# A nanobody against a Rhodospirillaceae GYD family protein

The target is a GYD family protein from a Rhodospirillaceae bacterium.

Target sequence: MATFIMLMNLTDEGIKGIKDAAARRAEAEKILGQLGGEIKASYMTMGSFDRVIVVDFPDGNGMAKFAIALGSRGFARSTTLRAFDTDEAAAIIAGAP

Starting nanobody, numbered sequentially along the chain: QVQLQESGGGLVQAGGSLRLTCALSERVASRDNLGWFRQPPGKEREFVASLNRKYDVTHYTDSVKGRFTISRDNAENTLYLQMNSLKTEDTAVYYCAARDGGFSSRPEEYDYWGQGTQVTVSS

Predicted structure:
Amino acid sequence: MATFIMLMNLTDEGIKGIKDAAARRAEAEKILGQLGGEIKASYMTMGSFDRVIVVDFPDGNGMAKFAIALGSRGFARSTTLRAFDTDEAAAIIAGAP
Amino acid sequence: QVQLQESGGGLVQAGGSLRLTCALSERVASRDNLGWFRQPPGKEREFVASLNRKYDVTHYTDSVKGRFTISRDNAENTLYLQMNSLKTEDTAVYYCAARDGGFSSRPEEYDYWGQGTQVTVSS
Repeated sequence: MATFIMLMNLTDEGIKGIKDAAARRAEAEKILGQLGGEIKASYMTMGSFDRVIVVDFPDGNGMAKFAIALGSRGFARSTTLRAFDTDEAAAIIAGAP
Repeated sequence: QVQLQESGGGLVQAGGSLRLTCALSERVASRDNLGWFRQPPGKEREFVASLNRKYDVTHYTDSVKGRFTISRDNAENTLYLQMNSLKTEDTAVYYCAARDGGFSSRPEEYDYWGQGTQVTVSS
């Protein structure tokens, strides 16, 4: 499993329908599960982004499909980071030429 | 051309059942979300149920959960609303509707509408 951090901002449509947010999240979580992903954490945030979620996928293709599916629904735009925990990062650094 | 057409409305006793049918054109059947709204007498149009076409995710307003079921037939381009355990409060004109994008409970966010079918639930 690979870890990704999705940084999301609501579109104008997403903001206008903010009362639907819980139902929209439940829908997105079902889509994520169908693509083989797992939610590790989810936050509403203040500042440059409106939501941050941490997800695991078997590979980047599933993550890319989820990002496209999320964006095509029209409520949010996302930026995705591939993330490494402390142990993974240490191994990567030690292995770099 | 007619894009959405509801049928199956009528008069029914409280506790009874009805199934509403919405015939969809190919254009409308390919929209992301298909749904049902209703307009009770003297009230605004309100959300009832929706179905995400690609992922088969459904949503229901609280007052109909466990009593109503939205479904569709892909081969026939038909949307259904099975209404069980009907109450007098369910009396309304029922509309099928469609939109692109994710779930919405807001009528103004739907671009395609049927003409409506009357459901009357008597006590």

All structures and binding outcomes described here are computational predictions, and none comes from an experiment.

## CDR2 and the target helix around Ile31

The binder with p.Tyr55Phe and p.Ser104Gln should bind the target less avidly than the parent sequence, which is the best design at any given point and here is the starting nanobody. In the parent, Tyr55 of CDR2 rests against target Ile31 and Gln34 and hydrogen-bonds to Gln34 through its backbone, while Ser104 of CDR3 only grazes target Asp20 and Arg24. The mutant has no reliably modelled binding position, so its contacts are unknown. Either the missing hydroxyl at 55 or the longer side chain at 104 could be responsible, and neither replacement is kept.

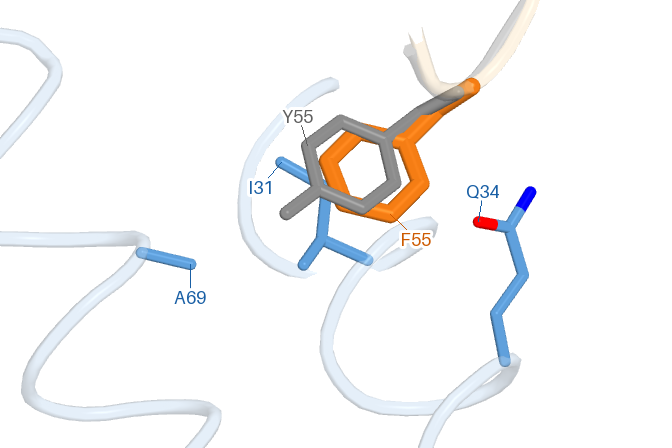
Replacement p.Tyr55Phe, with the mutant laid onto the parent's pose near target Ile31, Gln34 and Ala69; close-ups show the old side chain in gray, the new one in orange and target residues in blue. Each close-up shows one of several predicted models, with close polar atoms joined by dashes; a bond that most other predictions lack is treated as absent in the text.

The pairing of p.Asn52Phe with p.Tyr55Val is predicted to help. Binder Asn52 offers a hydrogen bond to target Glu27, whereas Phe52 lies against Glu27, Ile31 and Arg73. Val55 keeps contact with target Ile31 and Gln34 and adds Lys30, though the backbone bond to Gln34 goes. Elsewhere, binder His59 gains a hydrogen bond to Glu27, and binder Phe103 no longer leans on Arg24. Covering Ile31 and the carbon stems of its charged neighbours plausibly pays better than the old polar contacts, but this mutant alone cannot divide the credit. Both replacements enter the parent sequence.

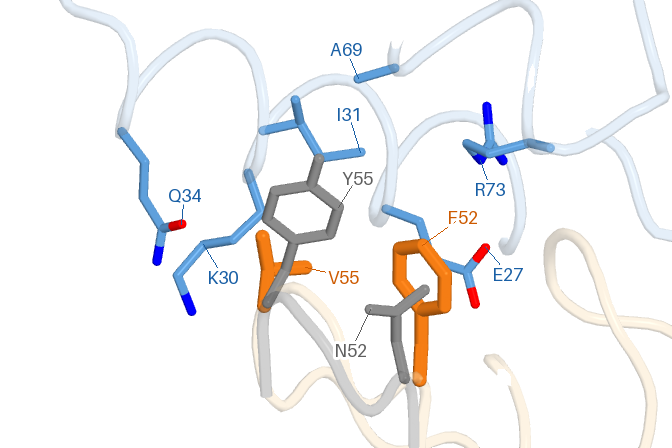
Replacements p.Asn52Phe and p.Tyr55Val with target Glu27, Lys30, Ile31, Gln34, Ala69 and Arg73.

In the mutant carrying p.Phe52Tyr and p.Val55Asn, the predicted bond with the target is much weaker than in the parent sequence. No dependable complex emerges. Both replacements put polar groups where nonpolar side chains meet target Ile31, and burying such groups without hydrogen-bond partners is costly. That is a possible explanation, with the share of each replacement unresolved. The parent keeps Phe52 and Val55.

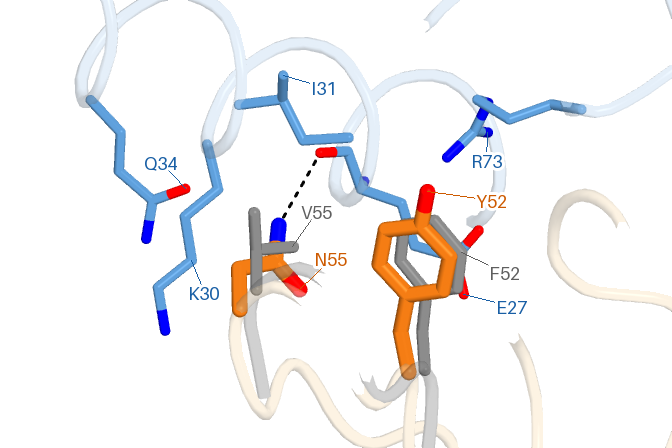
Replacements p.Phe52Tyr and p.Val55Asn with target Glu27, Lys30, Ile31, Gln34 and Arg73.

The binder with p.Val55Tyr should bind more avidly than the parent sequence. Valine touches target Lys30, Ile31 and Gln34; the restored tyrosine lies on Ile31, reaches Ala69 and recovers the backbone hydrogen bond to Gln34. Binder Arg106 also gains a hydrogen bond to the backbone of target Lys16. The larger ring appears to suit this part of the surface better. This mutant becomes the parent, and because it differs from the start only by p.Asn52Phe, it shows that phenylalanine at 52 gives a predicted gain by itself.

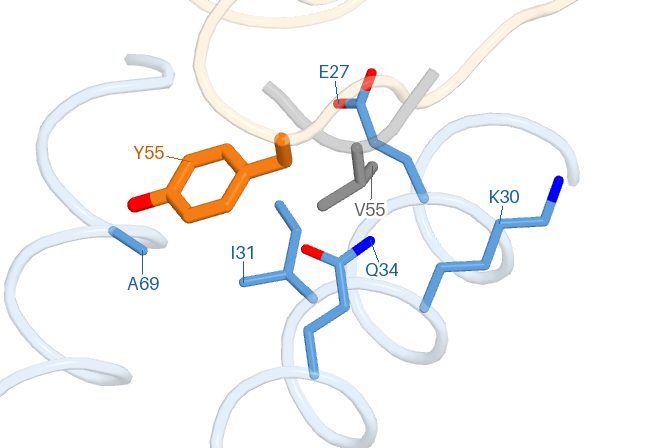
Replacement p.Val55Tyr with target Glu27, Lys30, Ile31, Gln34 and Ala69.

## CDR3 along the target face from Glu13 to Phe75

The p.Ser105Thr change seems to hurt predicted binding badly. In the parent, binder Ser105 holds Asp20, a target loop residue, with hydrogen bonds from both its backbone and its side chain. The threonine mutant cannot be placed on the target with confidence. Threonine retains the hydroxyl, so the likely difficulty is its extra methyl group, which could crowd the site or turn the hydroxyl away from the carboxylate. Ser105 stays.

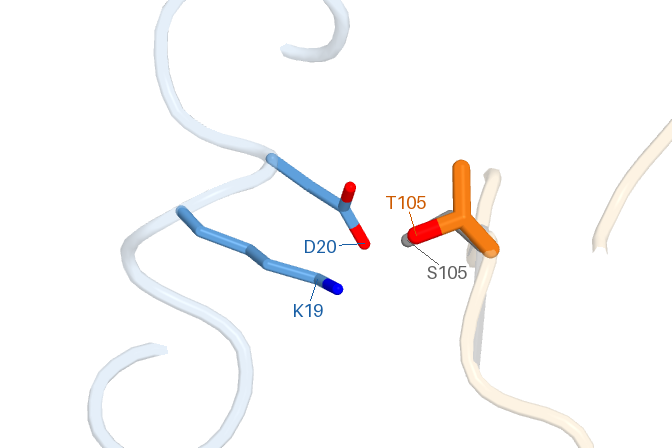
Replacement p.Ser105Thr, with the mutant laid onto the parent's pose near target Lys19 and Asp20.

With p.Pro107Ala and p.Glu109Arg, the modelled bond with the target is weaker than in the parent sequence. Binder position 107 makes no lasting contact as either proline or alanine. Binder Glu109 forms a salt bridge with target Arg24 while sitting close to the like-charged Glu13. Reversing its charge might be expected to win a bridge to Glu13, but Arg109 finds no stable partner. The lost bridge to Arg24 may account for the decline, as may a looser loop without proline. Both replacements are dropped.

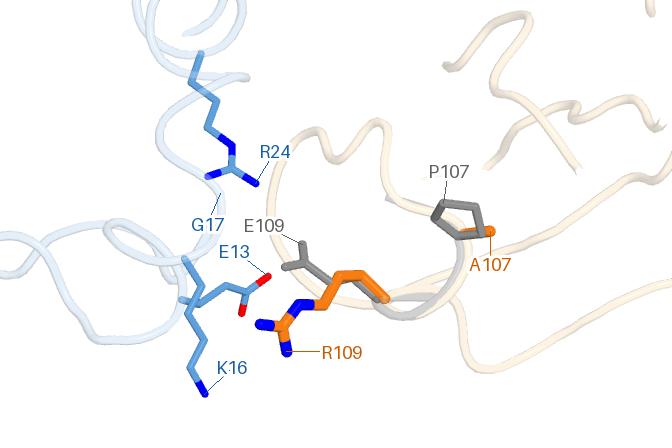
Replacements p.Pro107Ala and p.Glu109Arg with target Glu13, Lys16, Gly17 and Arg24.

The binder with p.Gly102Phe should bind more avidly than the parent sequence. Gly102 contributes only a main-chain hydrogen bond to the backbone of target Arg73. Phenylalanine gives this up and settles among target Arg24, Glu27, Ala28, Ile31, Leu70, Arg73 and Phe75. These residues appear to form a pocket between helices, lined by hydrophobic side chains and the stems of charged ones, which glycine leaves empty.

The surrounding contacts shift as well. CDR1 joins in, with binder Asp32 forming a salt bridge to target Arg73 and binder Asn33 a hydrogen bond to Glu27. Binder Phe52 loses touch with Arg73, and Tyr55 trades Ala69 and its backbone bond to Gln34 for contact with Lys30. Phe102 is carried forward in the new parent.

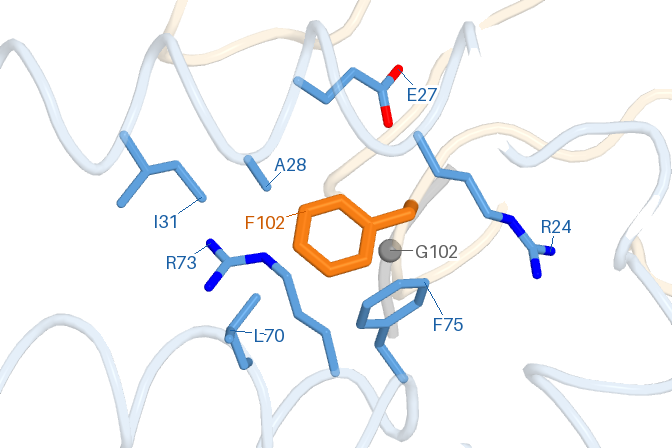
Replacement p.Gly102Phe with target Arg24, Glu27, Ala28, Ile31, Leu70, Arg73 and Phe75.

The p.Phe102Ile change is predicted to hurt severely. The broad contact that the binder's ring makes from target Arg24 across to Phe75 gives way to a complex too uncertain to interpret. Isoleucine is also hydrophobic, but it is shorter and branches next to the backbone. The pocket therefore seems to need the reach and flat shape of a phenyl ring, and Phe102 remains.

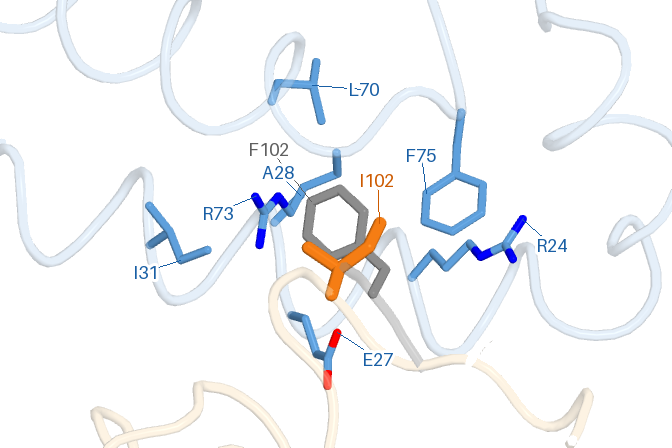
Replacement p.Phe102Ile with target Arg24, Glu27, Ala28, Ile31, Leu70, Arg73 and Phe75.

## CDR2 and CDR3 on the stretch from Asp20 to Gln34

In the p.Tyr55Ser mutant, the computed bond with the target is weaker than in the parent sequence. Binder Tyr55 spans target Lys30, Ile31 and Gln34, while serine reaches only Lys30. Binder Lys54 also ends up near target Arg73, bringing positive charges together. As with valine, a smaller side chain does less well here, which suggests that tyrosine's bulk matters and that a hydroxyl alone cannot stand in for it. Tyr55 is retained.

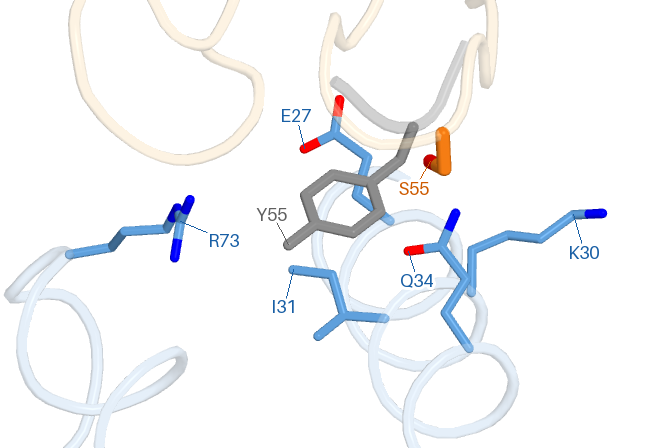
Replacement p.Tyr55Ser with target Glu27, Lys30, Ile31, Gln34 and Arg73.

The binder with p.Phe103Ser should bind far less avidly than the parent sequence. Binder Phe103 lays its ring against target Asp20 and Ala23, and its backbone hydrogen-bonds to Arg24 and Glu27. Serine preserves those backbone bonds and adds its own to Glu27, but loses the ring contacts. The CDR1 links from Asp32 to target Arg73 and from Asn33 to target Glu27 also disappear, along with the close fit of binder His59 against Glu27. The ring probably helps seat the nanobody as a whole, and an extra hydrogen bond does not make up for it. The parent is unchanged.

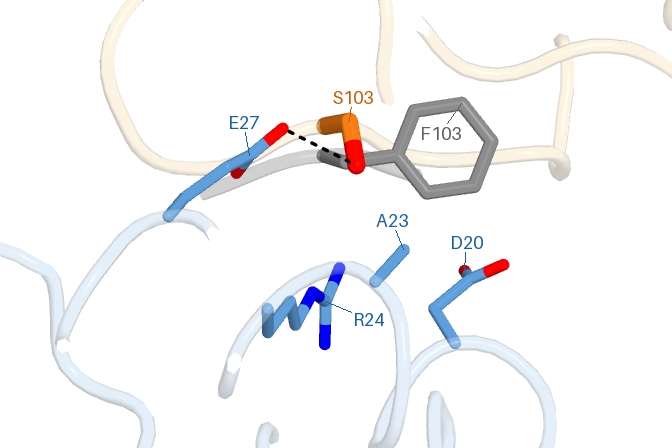
Replacement p.Phe103Ser with target Asp20, Ala23, Arg24 and Glu27.

The p.His59Lys change seems to do heavy damage to predicted binding. Binder His59, in CDR2, sits against target Ala23 and Glu27 and hydrogen-bonds to the latter. Lysine could in principle pair with that glutamate, yet the mutant yields no trustworthy arrangement on the target. A compact ring that supplies both surface contact and a well-aimed hydrogen bond may fit better than a long, flexible charge. His59 stays.

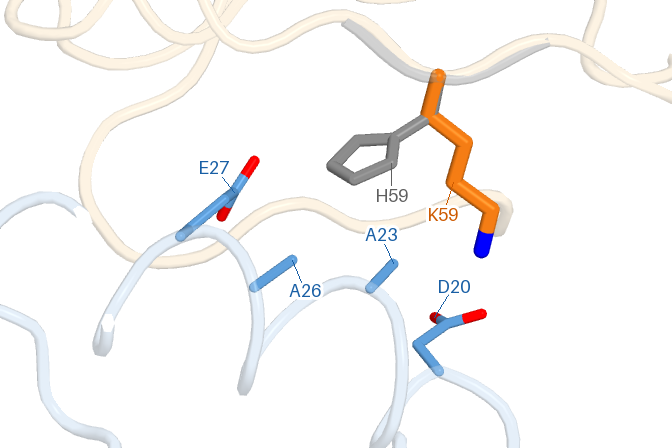
Replacement p.His59Lys, with the mutant laid onto the parent's pose near target Asp20, Ala23, Ala26 and Glu27.

In the mutant combining p.Phe52Asn and p.Phe102Tyr, the predicted bond is far weaker than in the parent sequence. Both parental rings touch target Glu27 and Ile31, with Phe102 extending toward Leu70 and Phe75, and without them the binding position is unresolved. Asparagine removes hydrophobic surface, while tyrosine may push a hydroxyl into a largely nonpolar pocket. The result cannot be assigned to either one, and neither is adopted.

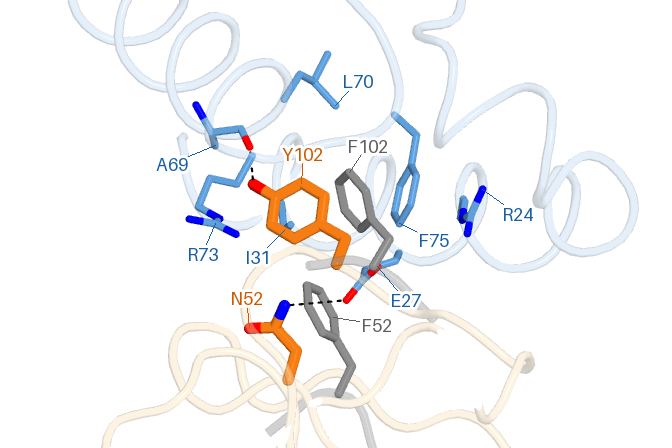
Replacements p.Phe52Asn and p.Phe102Tyr with target Arg24, Glu27, Ile31, Ala69, Leu70, Arg73 and Phe75.

The binder with p.His59Tyr and p.Phe103His should bind much less avidly than the parent sequence. Tyr59 still touches target Ala23 but loses both the contact and the hydrogen bond with Glu27. His103 keeps the phenylalanine's contacts with target Asp20 and Ala23 and its backbone bonds to Arg24 and Glu27, and adds a hydrogen bond to Asp20. The visible loss is at 59, although a more polar ring at 103 could carry a cost that the contacts do not reveal. The parent keeps His59 and Phe103.

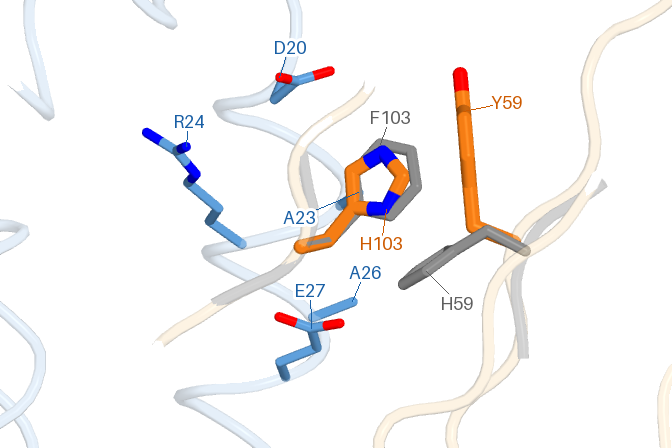
Replacements p.His59Tyr and p.Phe103His with target Asp20, Ala23, Arg24, Ala26 and Glu27.

The p.Phe103Pro change is computed to hurt greatly. The mutant has no credible docked structure. Proline removes the aromatic ring that covers target Asp20 and Ala23, lacks an amide hydrogen, and restricts the backbone just where the parent bonds to target Arg24 and Glu27. It probably disturbs both roles of this binder position at once, and it is not kept.

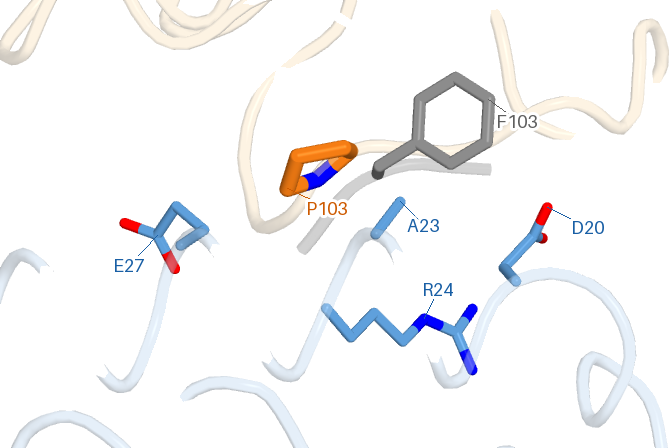
Replacement p.Phe103Pro with target Asp20, Ala23, Arg24 and Glu27.

## The Glu13–Arg24 edge and the Glu27–Ile31 patch

In the p.Arg99Lys mutant, the modelled bond with the target is weaker than in the parent sequence. Binder Arg99, in CDR3, forms a salt bridge with target Glu13 despite lying near the positive Arg24. Lysine has the same charge but makes no persistent contact. Arginine's longer reach and broad guanidinium group seem necessary for the bridge, so Arg99 remains.

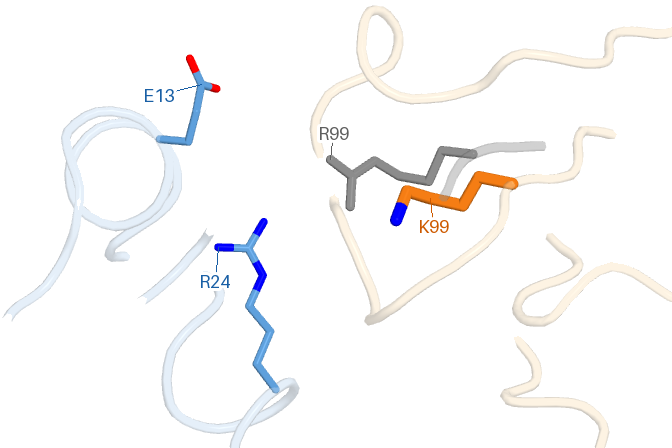
Replacement p.Arg99Lys with target Glu13 and Arg24.

The binder with p.Phe52Trp should bind far less avidly than the parent sequence. Phe52 fits against target Glu27 and Ile31, which binder Phe102 also touches. With tryptophan, the prediction settles on no convincing complex. The larger double ring may simply not fit in this shared space, and the replacement is discarded.

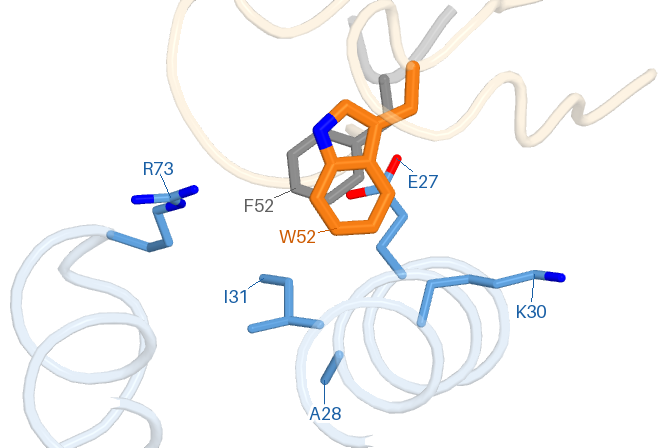
Replacement p.Phe52Trp with target Glu27, Ala28, Lys30, Ile31 and Arg73.

The p.Phe52Asn change, made alone, seems to hurt predicted binding sharply. Asparagine regains its original hydrogen bond to target Glu27 but leaves Ile31. Binder Tyr55 recovers its backbone bond to Gln34 and loses Lys30, and binder His59 loses its hydrogen bond to Glu27. Target Arg73 no longer bridges to binder Asp32, instead touching binder Asp100 and lying near the like-charged binder Arg99.

Phe52 thus appears to support the neighbouring contacts even with Phe102 present, and it is retained. This replacement is damaging enough that the earlier double mutant says little about tyrosine at 102.

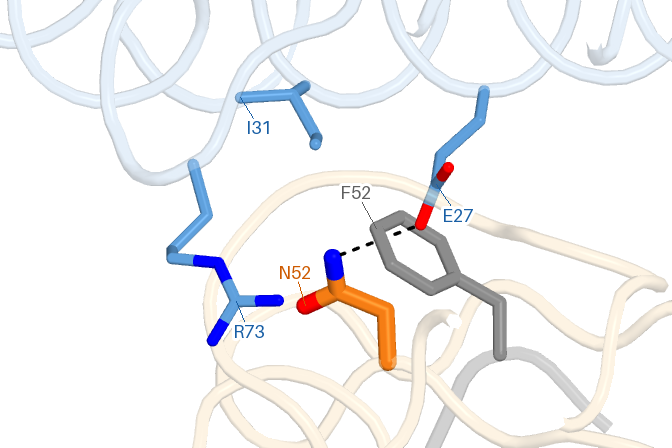
Replacement p.Phe52Asn with target Glu27, Ile31 and Arg73.

With p.Arg99Leu and p.Glu109Gln, the expected bond with the target is weaker than in the parent sequence. The parent's salt bridges, from binder Arg99 to target Glu13 and from binder Glu109 to target Arg24, both go, as do the nearby like-charge pairings. Leu99 has no consistent contact, Gln109 hydrogen-bonds to Glu13, and binder Arg106 takes up a salt bridge with Glu13. These substitutes apparently fall short of the original complementary pair, although the two replacements cannot be judged separately. Neither is carried forward.

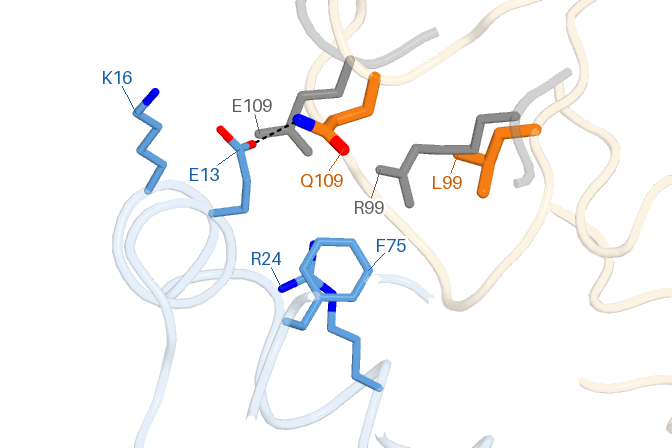
Replacements p.Arg99Leu and p.Glu109Gln with target Glu13, Lys16, Arg24 and Phe75.

## What the target wants from a binder

The best design overall carries p.Asn52Phe and p.Gly102Phe. It is predicted to bind far better than the starting nanobody, and its modelled interface is of moderate confidence.

Final sequence: QVQLQESGGGLVQAGGSLRLTCALSERVASRDNLGWFRQPPGKEREFVASLFRKYDVTHYTDSVKGRFTISRDNAENTLYLQMNSLKTEDTAVYYCAARDGFFSSRPEEYDYWGQGTQVTVSS

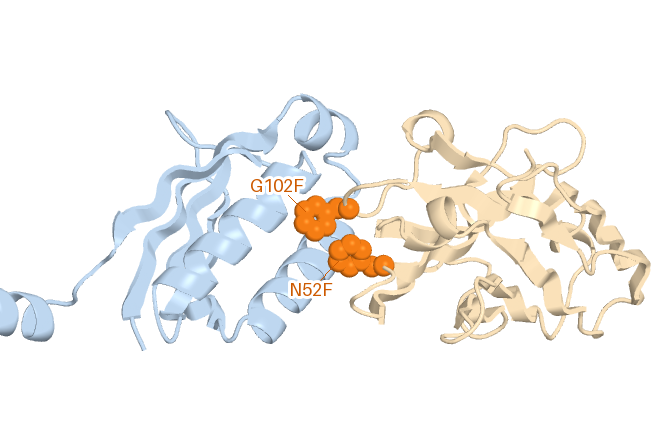
The whole final complex, with the target in pale blue, the binder in pale orange and the side chains that differ from the start as orange spheres.

The predictions favor an aromatic centre around target Glu27 and Ile31. Binder Phe102 fills the pocket that extends to Leu70 and Phe75, with Phe52 on the adjoining surface. Binder Tyr55 covers target Lys30, Ile31 and Gln34 better than smaller residues appear to, and Phe103 covers Asp20 and Ala23 while its backbone bonds to Arg24 and Glu27. Binder Val57 also touches Glu27 and Lys30 but is untested.

Around that centre, the predictions favor precisely placed polar groups on the binder: Ser105 at target Asp20, His59 at Glu27, and Arg99 and Glu109 opposite Glu13 and Arg24. Binder Asp32 and Asn33 add links to target Arg73 and Glu27, though neither is varied here.

The predictions argue against exchanging ring contacts for a hydrogen bond at binder positions 52 or 103, placing proline at 103, or neutralising the charged pair at 99 and 109. They also disfavor apparently conservative swaps, namely tryptophan at 52, lysine at 59 or 99, isoleucine at 102 and threonine at 105, which suggests that this target is as selective about side-chain shape as about charge and hydrophobicity.